The target is the large ribosomal RNA subunit accumulation protein YceD.

Target sequence: MQKVKIPRTVDPGKTAQKRLDFDGIIQVSLFKRLSESVSSVKRDAEVTLSFGHDEQRLVVISGKANIEVDLECQRCNEIFTHLCEVQFTYTPYYSEKSEEDAPEDYDLVDLNEYGEVDLIQLVEDEFILNLPQVAMHDIADCSVDSNNMVFGDIPEEVPEDKPNPFDVLKSLKRE

Starting binder sequence: SEIEELERALREAGYSREEARRFILLVIQIFEQYERRGGKEDERELERRLLRLFKRFERRLRRQRQ

Predicted structure:
Amino acid sequence: MQKVKIPRTVDPGKTAQKRLDFDGIIQVSLFKRLSESVSSVKRDAEVTLSFGHDEQRLVVISGKANIEVDLECQRCNEIFTHLCEVQFTYTPYYSEKSEEDAPEDYDLVDLNEYGEVDLIQLVEDEFILNLPQVAMHDIADCSVDSNNMVFGDIPEEVPEDKPNPFDVLKSLKRE
Amino acid sequence: SEIEELERALREAGYSREEARRFILLVIQIFEQYERRGGKEDERELERRLLRLFKRFERRLRRQRQ
Repeated sequence: MQKVKIPRTVDPGKTAQKRLDFDGIIQVSLFKRLSESVSSVKRDAEVTLSFGHDEQRLVVISGKANIEVDLECQRCNEIFTHLCEVQFTYTPYYSEKSEEDAPEDYDLVDLNEYGEVDLIQLVEDEFILNLPQVAMHDIADCSVDSNNMVFGDIPEEVPEDKPNPFDVLKSLKRE
Repeated sequence: SEIEELERALREAGYSREEARRFILLVIQIFEQYERRGGKEDERELERRLLRLFKRFERRLRRQRQ
């Protein structure tokens, strides 16, 4: 049996009203941003999406997806394959009121000019957000002796007077 | 550039280079969509999209650090 290709866009309200679910694939060729963020994308993503309503009658998009990507190990520079698995719960953004009513654990997804959700972008964003902070393959497979790595890695730890990220985002709108 | 300023500010706020790069990648797409829609309309809506993206980004980072 051939898996269904996930549509690029859907009207989330209509899809939830019909209680449509998707169990299918997104072709690797559609993941341009992910492909630029990793050494390679190894296969099509496997994607499961459910559309419905919650107890408050909000439209809910629940999903799981997985893909395999090649990453470069930052310790030994060898290429390794990483299984990227994501799980998410979204509600469409319709208004400030609908955002205020959404449970804290839902994420908001924007609608395009036609009132539809871009499912390909939603899933690609999730993969990008879930990429490991430091790409390292398993210690047993690494040619560099990581047992000499001592606790006390010093990422840029920030003093308490660091700028507020919201202030950074607001500065982006200056004209 | 404004993108370089955002990356610097995120790094100063304690985000790693990779965390900042992931966020920047998503921010650029929001700006591209905004420019396609005429650019200057609904600046408050653009700000709200960016804030929603930032909340999503922080939630994912908390999951990774657990």

Nothing here has been tested at the bench, and all structures and effects on binding are computed predictions.

## Mutant 1

Changing the binder's Glu12 to Gln and Gln29 to Trp is predicted to leave binding about the same as in the parent sequence, the best design so far. In helix 2, Gln29 hydrogen-bonds to the target's Arg33 and Gln121. Tryptophan gives up these bonds but lies against both residues and Asp118, so packing may compensate. Position 12, in helix 1, has little target contact either way. The parent sequence is kept.

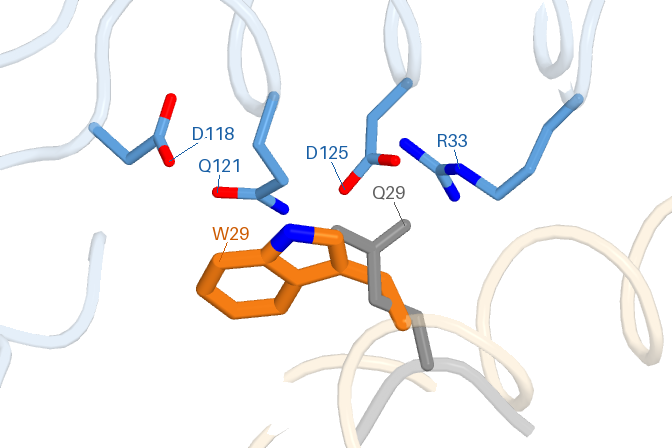
Gln29 to Trp, with the old side chain gray, the new one orange, and the target's Arg33, Asp118, Gln121 and Asp125 blue. Only one of the repeated predictions is pictured each time, with dashes for its possible hydrogen bonds; the text counts only contacts that most of the models share.

## Mutant 2

Together, Ala9 to Arg, Leu25 to Ser and Arg59 to His are likely very detrimental to binding. Arg9 gains a salt bridge to the target's Glu175, but serine is too small to reproduce the packing of Leu25 on the target's Arg33 and Ile128. In helix 3, Arg59 pairs with the target's Asp107 and hydrogen-bonds to the backbone of Glu104 and Tyr106. Histidine, shorter and mostly uncharged, does neither. These losses probably outweigh the gain.

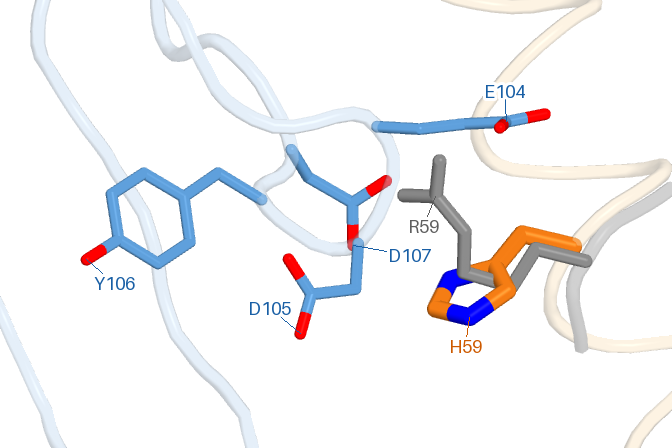
Arg59 to His beside the target's Glu104, Tyr106 and Asp107.

## Mutant 3

Glu19 to Ala, Arg22 to Tyr and Leu51 to Met give a worse predicted binder. In helix 2, Arg22 donates hydrogen bonds to the backbone of the target's Leu129 and Leu131. Tyrosine bonds to Asp125 instead, and the binder shifts. Ala19 loses the hydrogen bond to the target's Gln133, while Met51, in helix 3, keeps leucine's contact with the target's Phe166.

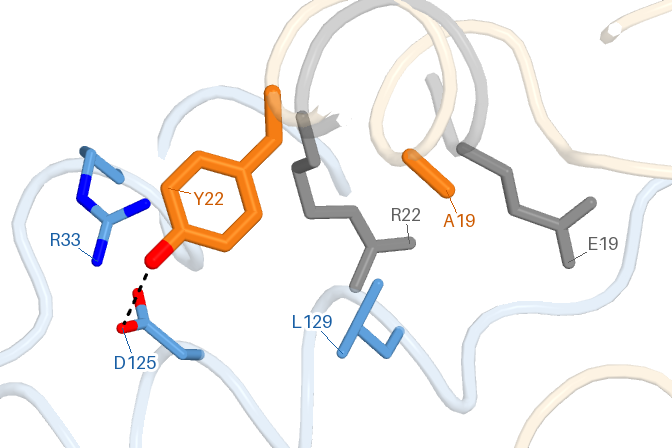
Arg22 to Tyr and Glu19 to Ala near the target's Arg33, Asp125 and Leu129, with the old binder overlaid on the new pose.

## Mutant 4

With Leu25 to Val, Gln29 to Leu and Arg52 to Tyr, predicted binding deteriorates sharply. The binder adopts a different pose, in which Val25 has no lasting target contact and Leu29 packs without hydrogen bonding. In helix 3, Arg52 forms salt bridges with the target's Glu99 and Asp110. Tyrosine still rests on the target's Tyr93 but cannot supply the charge these acids appear to favor.

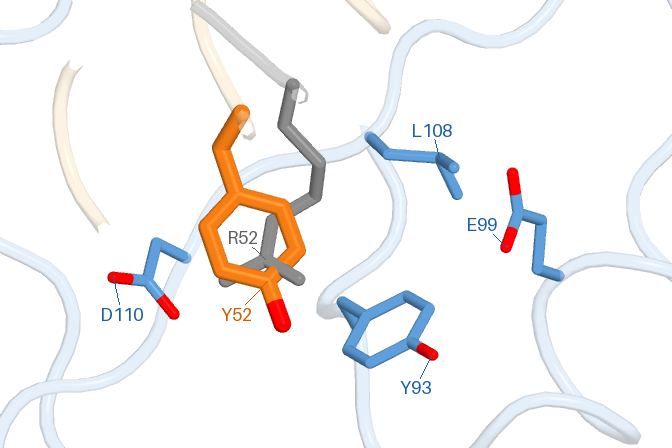
Arg52 to Tyr among the target's Tyr93, Glu99, Leu108 and Asp110.

## Mutant 5

The mutant carrying Leu6 to Glu and Glu19 to Met is expected to bind about as readily as the parent sequence. In helix 1, Leu6 packs on the target's Val168 and Leu172. Glutamate lies against Leu169 and Leu172, perhaps through its methylene groups, while the binder's Leu10 takes over at Val168. Met19 touches the target's Gln133 without a hydrogen bond, suggesting that bond is dispensable. Neither substitution is retained.

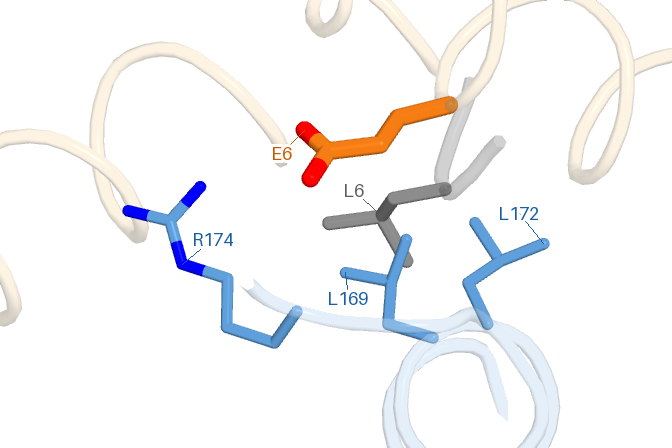
Leu6 to Glu near the target's Leu169 and Leu172, with the old binder overlaid on the new pose.

## Mutant 6

Ala13 to Glu, Leu26 to Asp and Gln29 to Tyr are predicted to make a much poorer binder. No reliable complex emerges, so the new contacts are unknown. In the parent sequence, Leu26 of helix 2 packs on the target's Asp125 and Leu129. Aspartate there would face both a like charge and a hydrophobic side chain, a plausible penalty, though the other substitutions may contribute.

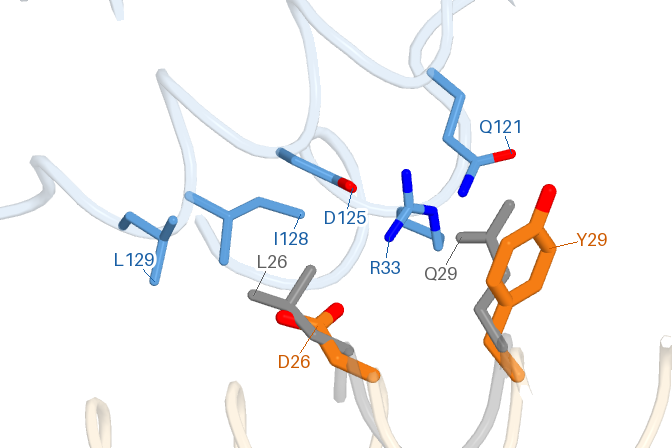
Gln29 to Tyr and Leu26 to Asp, placed on the earlier design's pose near the target's Arg33, Gln121, Asp125 and Leu129.

## Mutant 7

Glu18 to Lys, Leu25 to Phe and Arg59 to Tyr are likely to harm binding severely. Again the binder cannot be placed with confidence. Glu18 only grazes the target in the parent sequence, making the other positions likelier causes. Phenylalanine may fit poorly against the target's Arg33 and Ile128, and tyrosine cannot form a salt bridge with its Asp107.

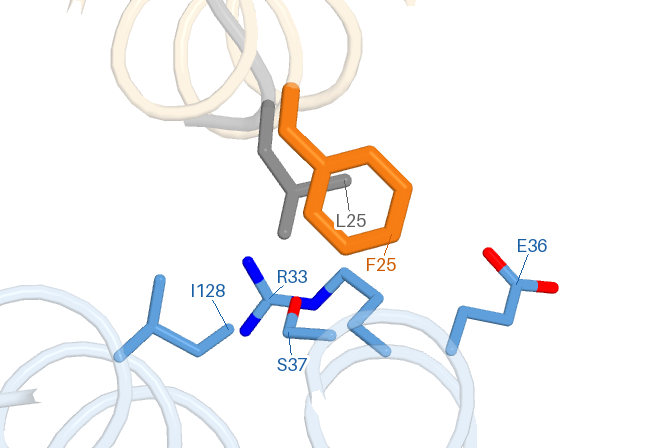
Leu25 to Phe, shown with the target's Arg33, Glu36, Ser37 and Ile128.

## Mutant 8

Tyr15 to Ile, Glu19 to His and Leu26 to His yield a weaker predicted binder. Loop position 15 remains marginal, and His19 touches the target's Gln133 without hydrogen bonding. His26 keeps leucine's packing partners and adds hydrogen bonds to the target's Arg33 and Asp125, but the binder's Leu25 loses the target's Ile128. The new bonds may not repay the cost of burying a polar ring.

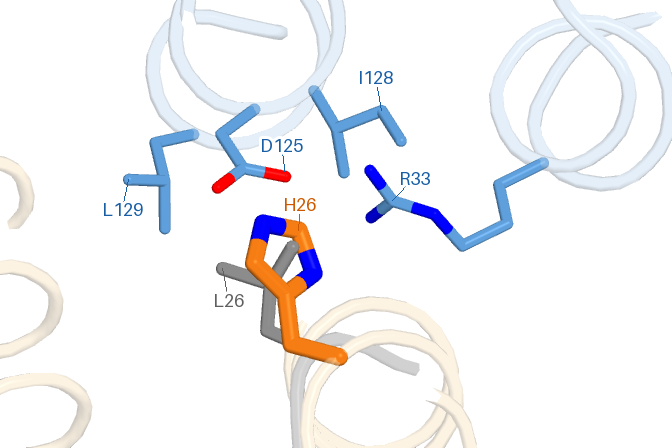
Leu26 to His among the target's Arg33, Asp125, Ile128 and Leu129.

## Mutant 9

After Leu26 to Gln, Arg52 to Ser and Phe57 to Leu, predicted binding falls far below that of the parent sequence. The pose shifts, and Gln26 trades leucine's packing for hydrogen bonds to the target's Arg33 and Asp125. Ser52 loses the salt bridges to the target's Glu99 and Asp110. Leu57 preserves the helix 3 contact with the target's Leu129, so the other substitutions are the stronger suspects.

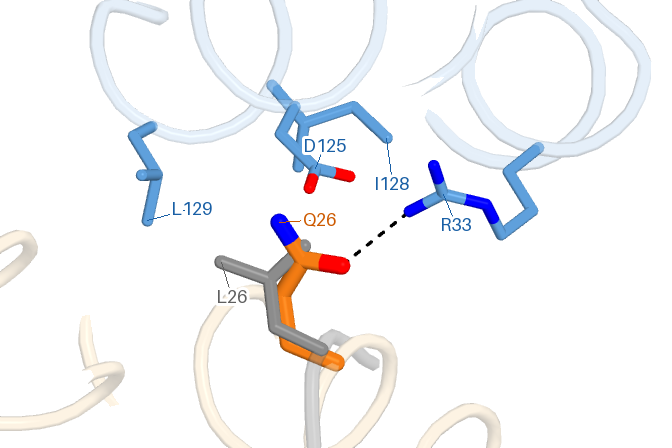
Leu26 to Gln near the target's Arg33, Asp125 and Leu129.

## Mutant 10

The mutant with Gln33 to Asp and Arg59 to Lys is expected to bind more readily than the parent sequence. Lysine, long and positive like arginine, retains the salt bridge to the target's Asp107 and the backbone bonds to Glu104 and Tyr106. In helix 2, Asp33 loses the hydrogen bond to the target's Gln121. The binder's Ala13 and Tyr15 now pack on the target's Pro163 and Pro165, although the contacts do not clearly explain the gain. This mutant becomes the parent sequence.

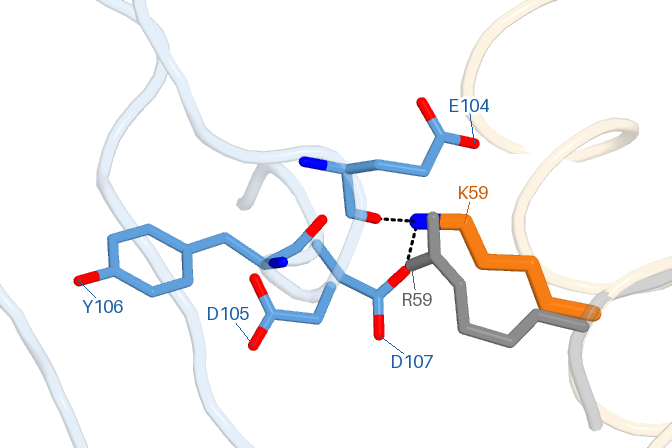
Arg59 to Lys beside the target's Glu104, Tyr106 and Asp107.

## Mutant 11

Against the new parent sequence, Arg22 to Tyr and Leu51 to Met are predicted to leave a poorer binder. Tyr22 bonds to the backbone of the target's Ile128 in place of Leu131, and Met51 moves from the target's Phe166 to Leu172. The binder shifts and loses its packing on the target's Pro163 and Pro165. Either substitution could be responsible.

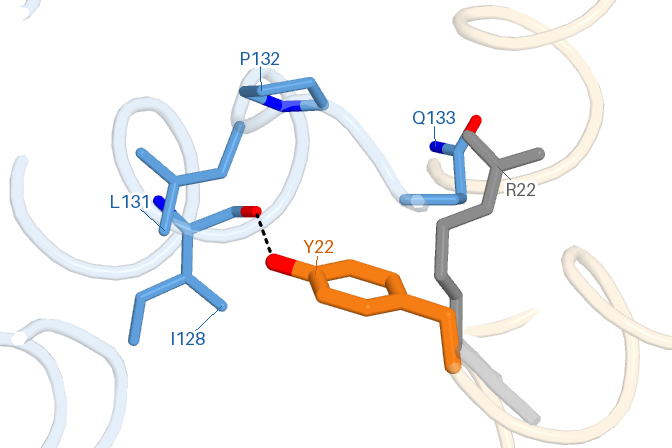
Arg22 to Tyr near the target's Ile128, Leu131 and Gln133, with the old binder overlaid on the new pose.

## Mutant 12

Arg22 to Tyr, Leu26 to Ala and Glu43 to Arg are likely highly detrimental to binding. The modelled complex is too uncertain to show new contacts. Glu43, in helix 3, has no stable target partner in the parent sequence, whereas Arg22 and Leu26 together cover the target's Asp125, Ile128, Leu129 and Leu131. Altering both may undermine the hold of helix 2.

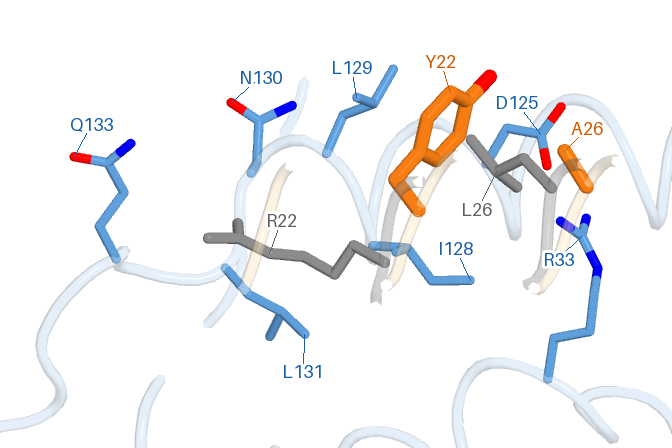
Arg22 to Tyr and Leu26 to Ala, shown with the target's Asp125, Ile128, Leu129 and Leu131.

## Mutant 13

Leu26 to Ala and Leu51 to Met give a far worse predicted binder. Alanine's methyl group only brushes the target's Asp125 and does not reach Leu129. Met51 still packs on the target's Phe166, but the binder's Phe23 and Val27 lose the target's Leu169. Removing bulk at position 26 may loosen the surrounding hydrophobic packing.

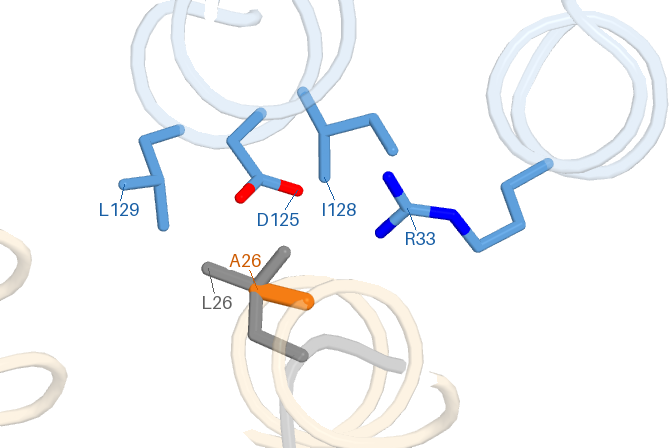
Leu26 to Ala near the target's Asp125, Ile128 and Leu129.

## Mutant 14

With Leu6 to Ile and Leu26 to Ala, predicted binding deteriorates. Ile6 keeps the target's Leu169 and Leu172 but releases Val168. Ala26 again gives up leucine's packing, and the binder's Phe23 and Val27 again lose the target's Leu169. The repeated pattern points toward the alanine.

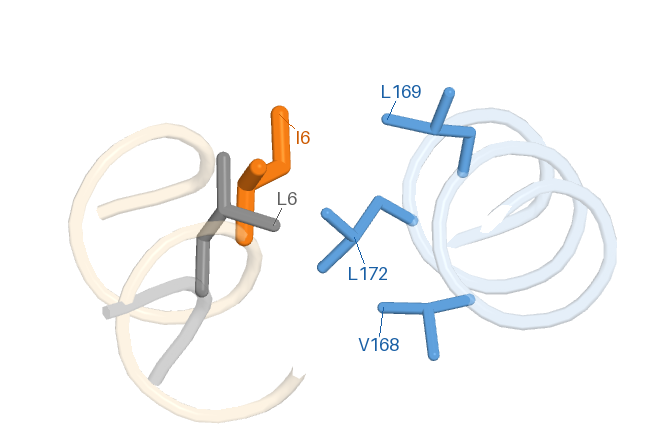
Leu6 to Ile beside the target's Val168, Leu169 and Leu172.

## Mutant 15

The mutant combining Arg22 to Tyr, Glu43 to Arg and Arg56 to Thr is expected to bind far less readily. In helix 3, Arg56 pairs with the target's Asp125, hydrogen-bonds to Tyr90 and packs on Asp107 and Leu129. Short, neutral threonine keeps only the Asp107 contact, probably a major loss. In the shifted pose, Tyr22 bonds to the backbone of the target's Ile128 and Leu131, and Arg43 hardly meets the target.

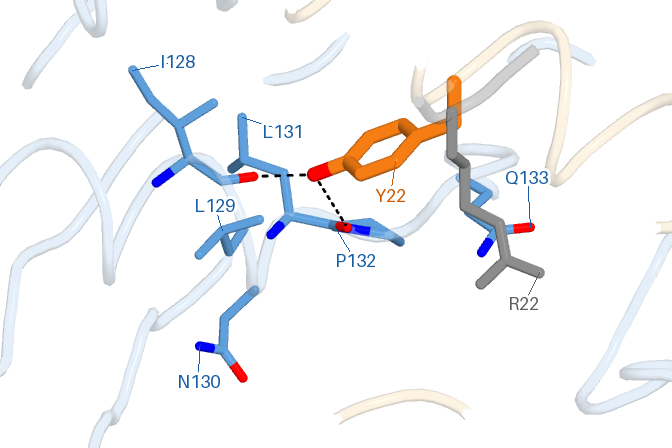
Arg22 to Tyr near the target's Ile128, Leu131 and Gln133, with the old binder overlaid on the new pose.

## Mutant 16

Glu19 to Ala, Ile28 to Arg and Glu43 to Arg are predicted to make a better binder. Ala19 gives up the hydrogen bond to the target's Gln133, which the binder's Ser16 now supplies. Neither new arginine holds a steady target contact, but the binder's Leu26 gains packing on the target's Ile128, and its Arg36 pairs with the target's Glu113. Added positive charge may suit this acidic target, although no substitution can be credited alone. This mutant becomes the parent sequence.

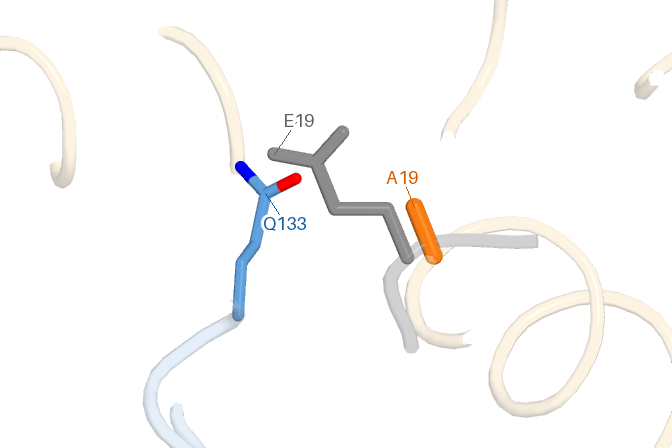
Glu19 to Ala beside the target's Gln133.

## Mutant 17

Leu26 to Ala and Arg65 to Leu are likely detrimental to binding. Near the end of helix 3, position 65 exchanges the target's Val158 for Pro155. Ala26 forfeits close packing on the target's Asp125, Ile128 and Leu129, and the binder's Arg56 also loses Asp125 and Leu129. Leu26 may therefore help seat both helices.

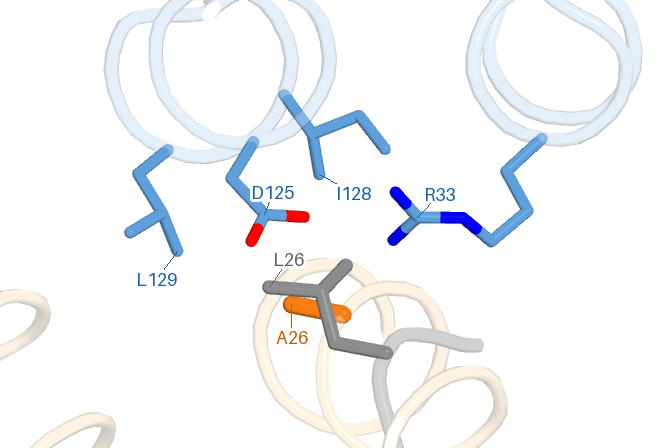
Leu26 to Ala near the target's Asp125, Ile128 and Leu129.

## Mutant 18

Leu6 to Ile and Arg22 to Tyr produce no appreciable change in predicted binding. Ile6 keeps the target's Leu169 and exchanges Leu172 for Phe166. Tyr22 preserves arginine's packing on the target's Ile128 and Leu131 and its backbone bond to Pro132, though not the bond to Leu131. Tyrosine thus seems acceptable in this background, so the earlier losses cannot be assigned to it alone. The parent sequence is kept.

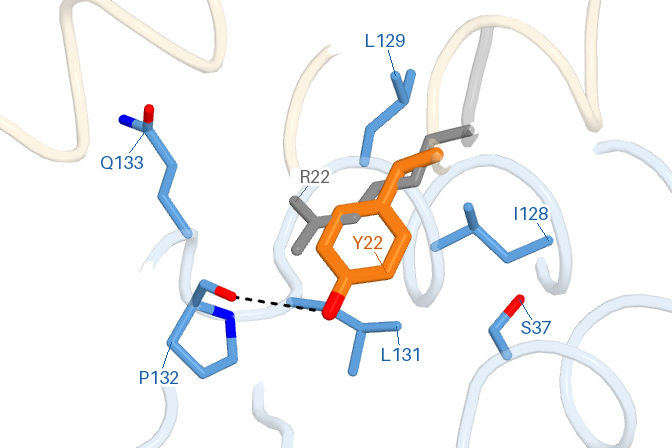
Arg22 to Tyr among the target's Ser37, Ile128, Leu131 and Pro132.

## What the predictions favor

The best design is mutant 16, which carries Glu19 to Ala, Ile28 to Arg, Gln33 to Asp, Glu43 to Arg and Arg59 to Lys. Its interface is modelled with confidence, and its predicted binding is far better than that of the starting binder.

Final binder sequence: SEIEELERALREAGYSREAARRFILLVRQIFEDYERRGGKEDRRELERRLLRLFKRFEKRLRRQRQ

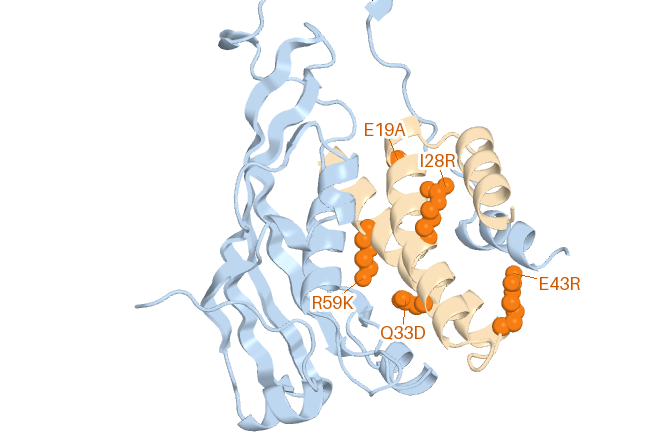
The final complex, with the target pale blue, the binder pale orange and the side chains that differ from the start as orange spheres.

On helix 2, the predictions favor leucine at positions 25 and 26, against the target's Arg33, Asp125, Ile128 and Leu129. Every mutant that replaces either fares worse, though always alongside other substitutions. Position 22 appears to suit a large side chain that packs on the target's Ile128 and Leu131 and donates a hydrogen bond to the nearby backbone, with arginine the safer choice.

On helix 3, they favor long, positive side chains facing the target's acids: Arg52 at Asp110, Arg56 at Asp125, and lysine or arginine at position 59 beside Asp107. The binder's Arg60, never varied, also pairs with the target's Asp107 and Glu126. Further packing joins helices 1 and 3 to the target between Pro163 and Leu172.

Binder positions 6 and 19 accept varied chemistry, and position 29 tolerates tryptophan. The changes to avoid are shrinking or enlarging Leu25, making position 26 small or polar even when that adds hydrogen bonds, and removing the positive charge at position 52, 56 or 59.